The target was DNA polymerase subunit beta from Bacteroidales: MKTREEYIALITSHAEELQNTFGITSLRLFGSVARNQHHEGSDVDIYVEMPPKFFLVVRLKVYLEALLGCPVDIIRKHQHLNPFLLKEIEKDGIEVIANRNER

The starting binder was a 126-residue nanobody (VHH): QVQLVESGGGLVQPGGSLRLSCAASGFTLRSDVEYGMGWFRQAPGQGLEAVAAILLYSGTTYYADSVKGRFTISRDNSKNTLYLQMNSLRAEDTAVYYCAAMVLDLGPDYRLYIYWGQGTLVTVSS

The predicted pose of the binder on its target:
Amino acid sequence: MKTREEYIALITSHAEELQNTFGITSLRLFGSVARNQHHEGSDVDIYVEMPPKFFLVVRLKVYLEALLGCPVDIIRKHQHLNPFLLKEIEKDGIEVIANRNER
Amino acid sequence: QVQLVESGGGLVQPGGSLRLSCAASGFTLRSDVEYGMGWFRQAPGQGLEAVAAILLYSGTTYYADSVKGRFTISRDNSKNTLYLQMNSLRAEDTAVYYCAAMVLDLGPDYRLYIYWGQGTLVTVSS
Repeated sequence: MKTREEYIALITSHAEELQNTFGITSLRLFGSVARNQHHEGSDVDIYVEMPPKFFLVVRLKVYLEALLGCPVDIIRKHQHLNPFLLKEIEKDGIEVIANRNER
Repeated sequence: QVQLVESGGGLVQPGGSLRLSCAASGFTLRSDVEYGMGWFRQAPGQGLEAVAAILLYSGTTYYADSVKGRFTISRDNSKNTLYLQMNSLRAEDTAVYYCAAMVLDLGPDYRLYIYWGQGTLVTVSS
């Protein structure tokens, strides 16, 4: 089982590829990993801003699961997201890749 | 419940052709879900690479740059079978090829699920 800090380090070390290949403009961890309450077998929950392209999101999931060595749930930002999910992300989310367009 | 069974792998010379098949079963198509099917491959010591994919409703396709013009993805709706026609094969196409079903639940959480086949080995060698 990886620590929250190990997950952050892995994502940060690959941020350029995430931005260039997948078009990610921001990435946050949320859920049990972000709260530091995860255990063996926990998923890594990831909230991203990226292009709304089906196969690009599929490729990202496969890439991150290989990188992190565990199941990854990807939630792409869009206007109809579950408001309870949005509240959790706002409360507990950890920004790993910052949105450059909001400097 | 979702089952994907690949076939059609084997040994072929450079410049040859193979056709991979993937028989899919165990899911019920719903209008509030987006479905894709596709092929990934993994060469020894490499990560998984997306090769080609198709959206089941629209027919929108994806191809990796390395296979464009040589590989063609298609499906037979009556048999629920996905095909990958591989022409002009090269040594670097050697890999285990995995069929994948990609299911995006269009509900409020927008959850994406990927189901994998067992893989079929393609070897391109003289």

Residues are numbered sequentially along each chain, not by an antibody scheme. The site centered on a target helix presenting the hydrophobic Phe54, Phe55, Val57, Val58 and Val62 alongside Arg59 and Lys61. The binder covered this helix with its three CDR loops and part of its framework. CDR3 also reached the target strand around Ile75 and the loop carrying His78 and Asn82. All structures and effects on binding described here came from computation, not experiment.

## Mutant 1: positions 62 and 114

All told, the mutant with tyrosine 62 to phenylalanine and isoleucine 114 to aspartate was predicted to bind far more weakly than the start. In CDR2, Tyr62 had rested on the target's Phe55 and Arg59, while Ile114 in CDR3 lay against the target's Lys61. Aspartate can pair with lysine, but the mutant could not be placed reliably, leaving its contacts unknown. The start remained the working design.

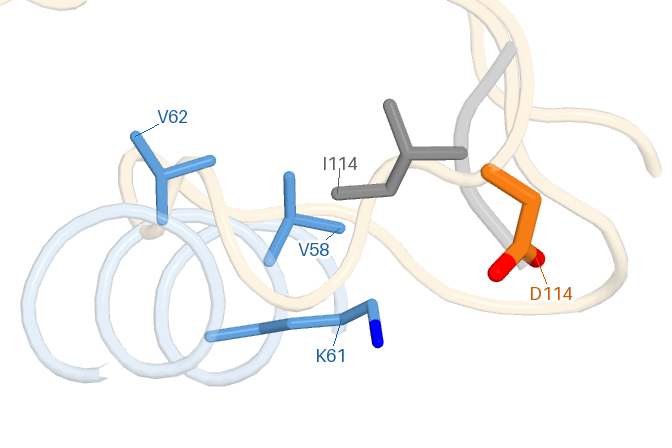
Isoleucine 114 to aspartate, laid onto the earlier pose, with the old side chain gray, the new one orange and target Val58, Lys61 and Val62 blue. Only one of the repeated predictions is pictured each time, with dashes for its possible hydrogen bonds; the description keeps to bonds found in a majority of the models.

## Mutant 2: positions 34 and 102

With glutamate 34 to arginine and methionine 102 to phenylalanine, the binder was expected to bind better. Phe102 in CDR3 kept methionine's contacts with the target's Phe54, Phe55 and Val58, and its ring plausibly suited that aromatic patch. Arg34 in CDR1 only grazed the target's Phe54, which the binder's Tyr57 now met. Neither replacement was tested alone, and both entered the working design.

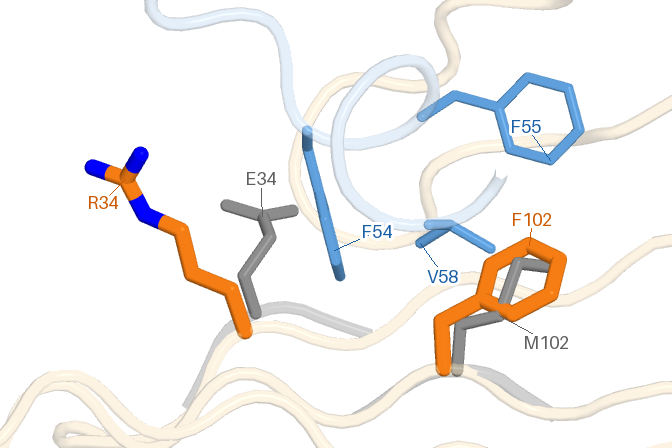
Methionine 102 to phenylalanine and glutamate 34 to arginine, with target Phe54, Phe55 and Val58.

## Mutant 3: positions 53 and 62

Alanine 53 to valine and tyrosine 62 to phenylalanine were evaluated together, and the prediction for binding was strongly unfavorable. Both original CDR2 residues had touched the target's Phe55. Valine may have crowded that ring, or the tyrosine hydroxyl may have mattered, but no trustworthy complex emerged to distinguish these ideas.

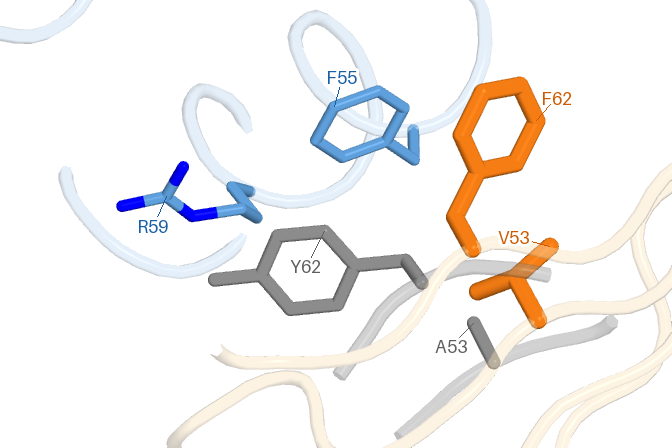
Tyrosine 62 to phenylalanine and alanine 53 to valine, with target Phe55 and Arg59.

## Mutant 4: positions 34, 57 and 104

The mutant with arginine 34 to glutamate, tyrosine 57 to serine and leucine 104 to methionine was predicted to bind less avidly than the working design. Glu34 regained its contact with the target's Phe54, and Met104 in CDR3 met that ring as leucine had. The short Ser57 in CDR2 no longer reached it, one possible reason for the decline.

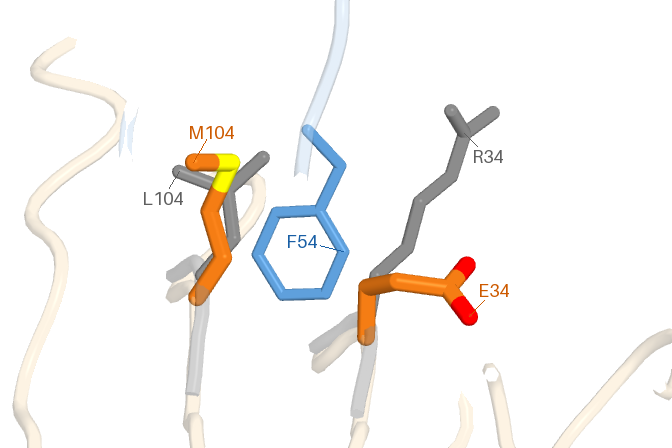
Leucine 104 to methionine and arginine 34 to glutamate, with target Phe54.

## Mutant 5: positions 110 and 112

Modeling suggested that, upon changing tyrosine 110 to aspartate and leucine 112 to phenylalanine, the binder lost much of its affinity. In CDR3, Asp110 added a hydrogen bond to the target's His78. Phe112 kept the target's Val57, Val58 and Lys61, but both it and the binder's Tyr57 lost touch with the target's Phe54. The new bond apparently could not offset poorer hydrophobic packing.

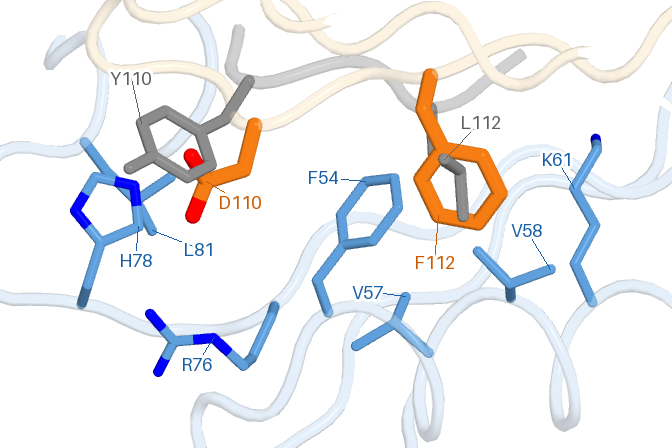
Leucine 112 to phenylalanine and tyrosine 110 to aspartate, with target Phe54, Val57, Val58, Lys61 and His78.

## Mutant 6: positions 108 and 110

In this binder, proline 108 to histidine with tyrosine 110 to asparagine left predicted binding about the same. His108 lost proline's packing and backbone hydrogen bond with the target's Asn82, and the binder's Asp109 lost its bond there too. Asn110 only skimmed the target's Ile74 and His78. The contacts did not explain why these losses cost so little, and neither replacement was kept.

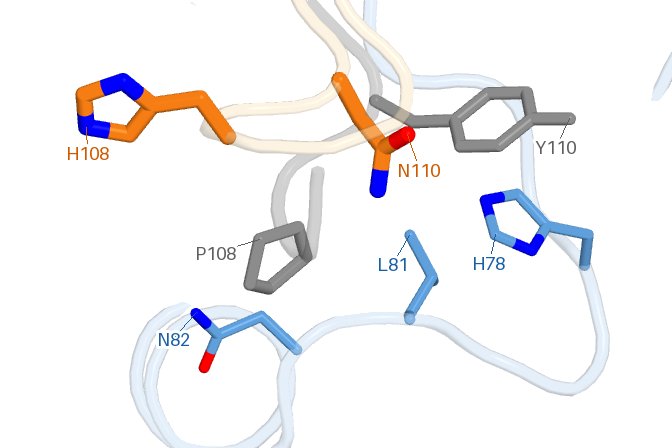
Tyrosine 110 to asparagine and proline 108 to histidine, with target His78, Leu81 and Asn82.

## Mutant 7: positions 55, 60 and 104

Overall, the mutant with leucine 55 to glutamine, threonine 60 to serine and leucine 104 to glutamate was predicted to bind more strongly. Glu104 still lay against the target's Phe54 and added a salt bridge to its Arg76. Glutamate probably suited this spot by offering methylene groups to the ring and a negative charge to the arginine.

In CDR2, Gln55 stayed on the target's Phe54 and Ser60 brushed its Phe55. The binder's Gly107 also gained a backbone hydrogen bond to the target's His78. The contributions could not be separated, and all three replacements joined the working design.

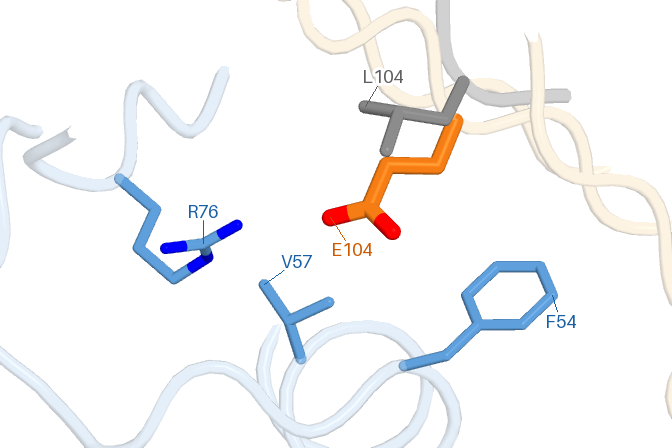
Leucine 104 to glutamate, with target Phe54, Val57 and Arg76.

## Mutant 8: positions 55, 102 and 109

With glutamine 55 to isoleucine, phenylalanine 102 to leucine and aspartate 109 to asparagine, the binder was expected to bind far worse. Ile55 still touched the target's Phe54, and Asn109 still bonded to its Asn82. Leu102, however, traded the target's Phe55 for Val57, and the binder's Tyr62 left the target's Arg59. Losing the ring at 102 was a plausible cause.

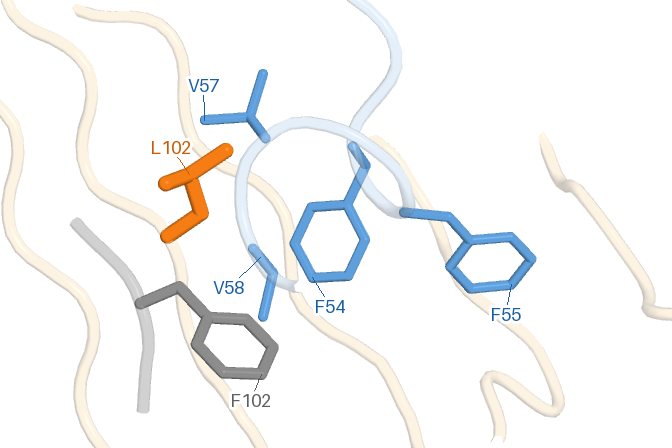
Phenylalanine 102 to leucine, with target Phe54, Phe55, Val57 and Val58.

## Mutant 9: positions 61 and 110

Threonine 61 to valine and tyrosine 110 to aspartate were assessed together, and the computed effect on binding was strongly unfavorable. Position 61 in CDR2 remained marginal to the interface. Tyr110 had spread across the target's Ile74, Ile75, Arg76 and His78, whereas aspartate offered only a hydrogen bond to His78. That lost coverage probably mattered, along with the disappearance of the binder's Glu104 salt bridge and Gly107 hydrogen bond.

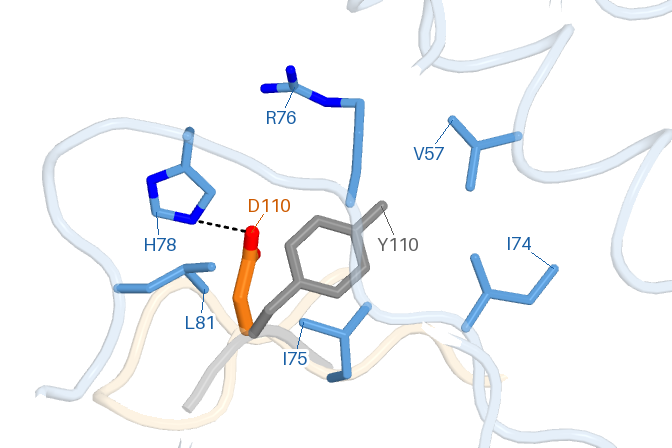
Tyrosine 110 to aspartate, with target Ile74, Ile75, Arg76 and His78.

## Mutant 10: positions 62 and 112

The mutant with tyrosine 62 to glutamine and leucine 112 to tyrosine was predicted to bind far less avidly than the working design. Gln62 kept the target's Phe55 but lost its Arg59. Tyr112 shifted from the target's Val58 and Lys61 toward Phe54, suggesting that a ring fitted leucine's place poorly. The binder's Arg111 gained a salt bridge to the target's Asp73, but Glu104 lost its own.

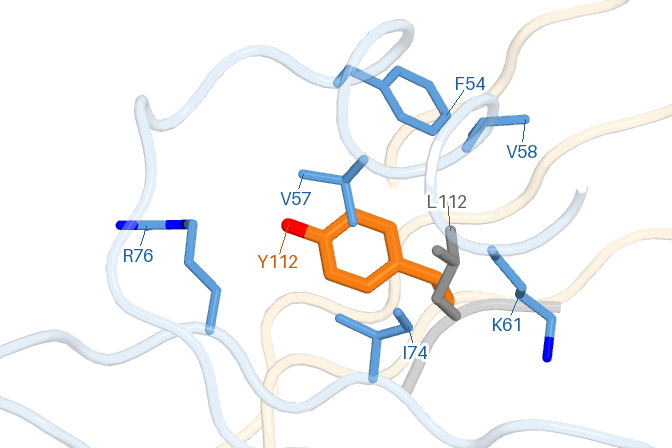
Leucine 112 to tyrosine, with target Phe54, Val57, Val58 and Lys61.

## Mutant 11: positions 104 and 107

Modeling suggested that glutamate 104 to isoleucine with glycine 107 to leucine cost the binder much affinity. Ile104 still met the target's Phe54 but could not pair with its Arg76. The backbone hydrogen bonds from binder positions 107 and 108 to the target's His78 and Asn82 also vanished. Glycine permits backbone shapes that other residues resist, so leucine may have distorted this turn.

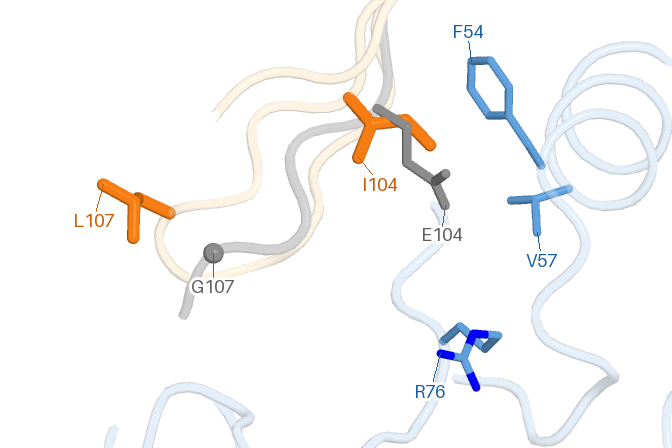
Glutamate 104 to isoleucine and glycine 107 to leucine, with target Phe54, Val57 and Arg76.

## Mutant 12: positions 62 and 114

In this binder, tyrosine 62 to aspartate with isoleucine 114 to alanine sharply reduced predicted binding. Asp62 stayed against the target's Phe55 and formed a salt bridge with its Arg59. However, Ala114 no longer reached the target's Val58, and the binder's Phe102 came away from Phe55. The added charge pair seemed a poor exchange for nonpolar coverage of the helix.

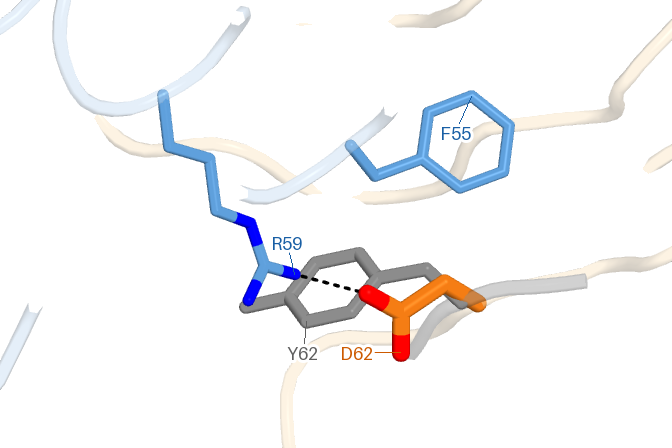
Tyrosine 62 to aspartate, with target Phe55 and Arg59.

## Mutant 13: positions 34, 53 and 102

All told, the mutant with arginine 34 to glutamate, alanine 53 to tyrosine and phenylalanine 102 to leucine was predicted to bind far more weakly. Glutamate would have removed a positive charge near the target's Arg76, but no dependable binding arrangement was found. Tyr53 may have been too large beside the target's Phe55, while Leu102 removed an aromatic partner of that same ring.

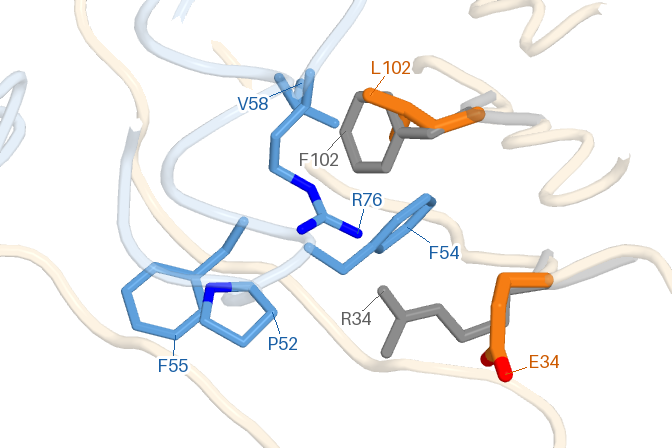
Phenylalanine 102 to leucine and arginine 34 to glutamate, with target Phe54, Phe55, Val58 and Arg76.

## Mutant 14: positions 36, 110 and 111

Given glycine 36 to arginine, tyrosine 110 to phenylalanine and arginine 111 to asparagine, the binder was expected to bind much worse. Gly36 in CDR1 had grazed the target's Phe54 and Arg111 its Ile75, while Tyr110 covered the strand. A long, charged side chain at 36 may have found no room, but the complex was too uncertain to assign blame.

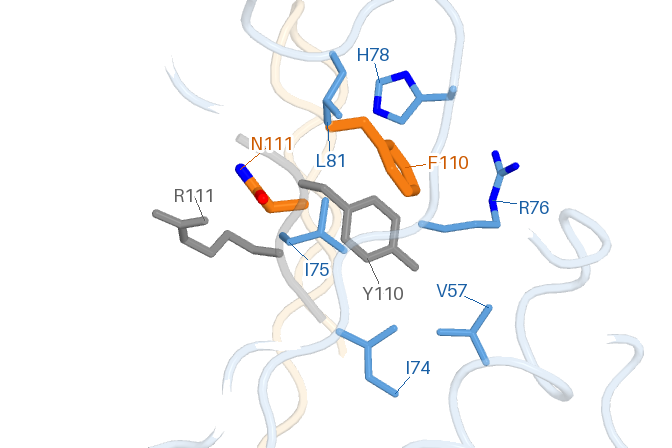
Tyrosine 110 to phenylalanine and arginine 111 to asparagine, with target Ile74, Ile75, Arg76 and His78.

## Mutant 15: positions 55, 106 and 107

Glutamine 55 to serine, leucine 106 to isoleucine and glycine 107 to histidine were evaluated together, and the binding prediction was strongly unfavorable. Ser55 lost the target's Phe54, and neither Ile106 nor His107 made a lasting contact. The backbone bonds to the target's His78 and Asn82 and the salt bridge to its Arg76 all disappeared, again suggesting a disturbed CDR3 turn.

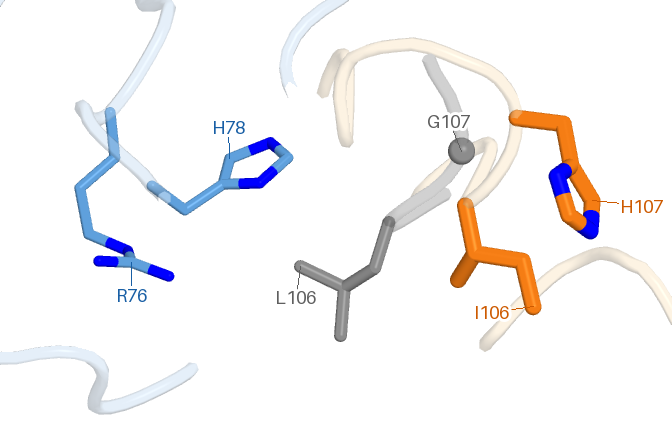
Glycine 107 to histidine and leucine 106 to isoleucine, with target Arg76 and His78.

## Mutant 16: positions 107 and 109

The mutant with glycine 107 to leucine and aspartate 109 to arginine was expected to bind far less avidly than the working design. Leu107 gave up the bond to the target's His78 and merely brushed His80. Arg109 exchanged a hydrogen bond to the target's Asn82 for packing against Leu85. The binder's Glu104 lost its salt bridge and Tyr110 part of its strand contact, consistent with a displaced loop.

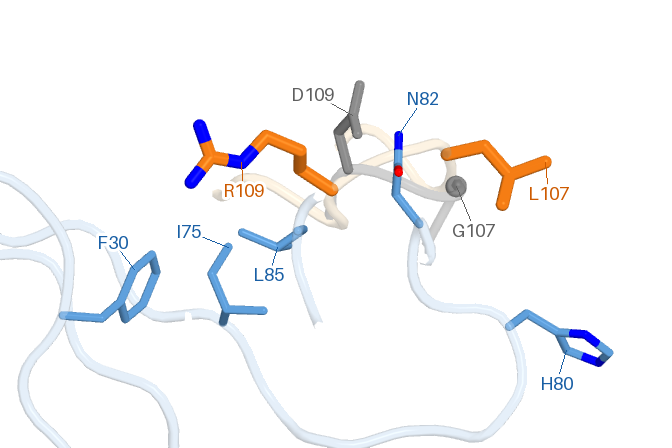
Aspartate 109 to arginine and glycine 107 to leucine, with target His80, Asn82 and Leu85.

## Mutant 17: positions 32 and 109

Modeling suggested that, upon changing aspartate 32 to glycine and aspartate 109 to asparagine, the binder gained affinity. Position 32 in CDR1 had no consistent contact before or after. Asn109 replaced a hydrogen bond to the target's Asn82 with faint touches on its Ile75, Asn82 and Leu85. Both replacements removed negative charge, but the contacts did not explain the gain. Both entered the working design.

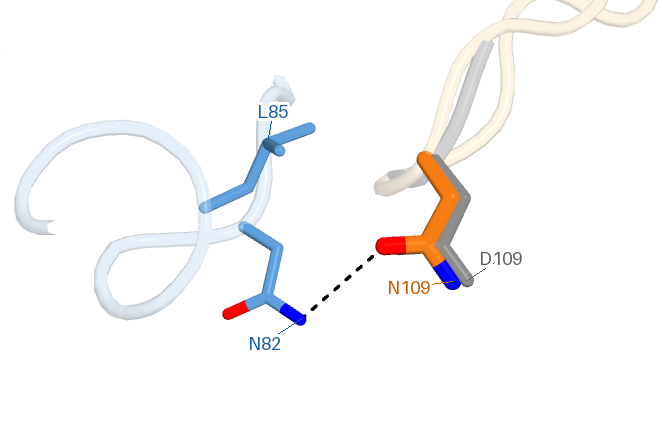
Aspartate 109 to asparagine, with target Asn82 and Leu85.

## Mutant 18: positions 106 and 110

In this binder, leucine 106 to threonine with tyrosine 110 to phenylalanine reduced predicted binding. Thr106 gained a backbone hydrogen bond to the target's His78, and Phe110 preserved tyrosine's packing. The binder's Glu104, however, lost its salt bridge to the target's Arg76, which may account for the decline.

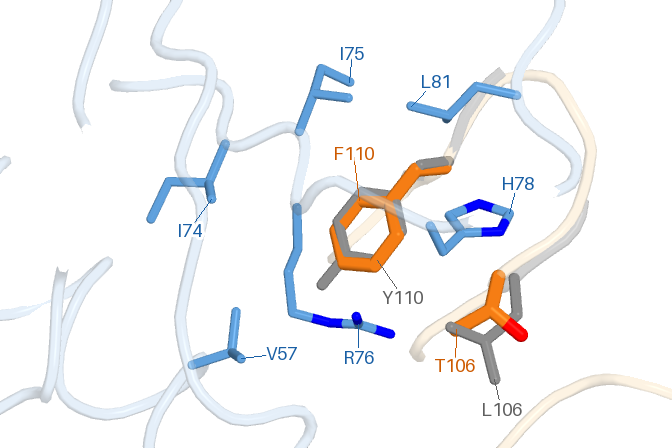
Tyrosine 110 to phenylalanine and leucine 106 to threonine, with target Ile74, Ile75, Arg76 and His78.

## Mutant 19: positions 108 and 109

Overall, the mutant with proline 108 to tyrosine and asparagine 109 to aspartate was predicted to bind far more weakly. Tyr108 kept the backbone bond and packing with the target's Asn82 and also reached its Pro83, while Asp109 restored a hydrogen bond to Asn82. These contacts offered no explanation for the loss.

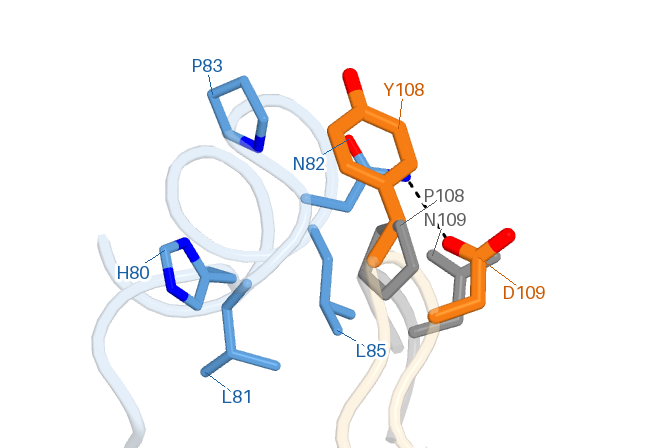
Proline 108 to tyrosine and asparagine 109 to aspartate, with target Asn82, Pro83 and Leu85.

## The final design and the target's preferences

The best design was mutant 17, predicted to bind far better than the start: QVQLVESGGGLVQPGGSLRLSCAASGFTLRSGVRYGMGWFRQAPGQGLEAVAAIQLYSGSTYYADSVKGRFTISRDNSKNTLYLQMNSLRAEDTAVYYCAAFVEDLGPNYRLYIYWGQGTLVTVSS

It carried Arg34 and Phe102 from mutant 2, Gln55, Ser60 and Glu104 from mutant 7, and its own Gly32 and Asn109.

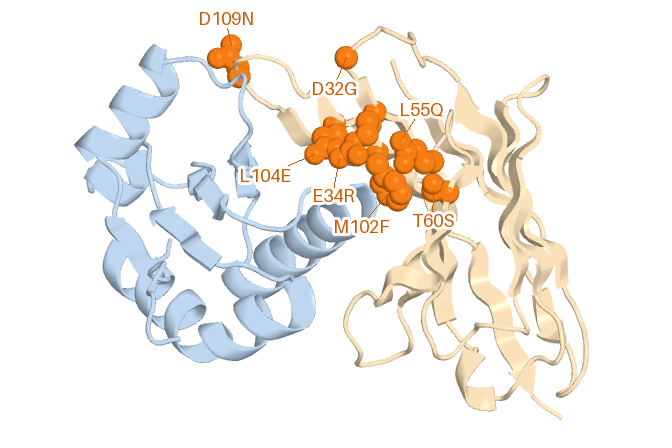
The final complex, with the target pale blue, the binder pale orange and side chains that differ from the start as orange spheres.

On the target helix, the predictions favored broad nonpolar coverage: an aromatic Phe102 against the target's Phe54, Phe55 and Val58, aliphatic Leu112 and Ile114 by its Val58 and Lys61, and Tyr62 across its Phe55 and Arg59. The binder's framework residues Phe40, Leu48 and Trp116 covered the target's Val62 and were never varied.

Along the target strand and loop, the predictions favored an acidic Glu104 paired with the target's Arg76, Gly107 and Pro108 making backbone bonds to its His78 and Asn82, and Tyr110 lying across the strand. Once that salt bridge had formed, every mutant that lost it fared worse, whereas positions 108 and 110 had tolerated one earlier double replacement.

The predictions argued against enlarging binder positions 36, 53 or 107, putting a ring at 112, shrinking 114, replacing Tyr62, or using leucine at 102 or aspartate at 110. These were inferences from combined replacements, but a recurring lesson was that a new hydrogen bond or salt bridge did not rescue a mutant that gave up established packing or CDR3 backbone contacts.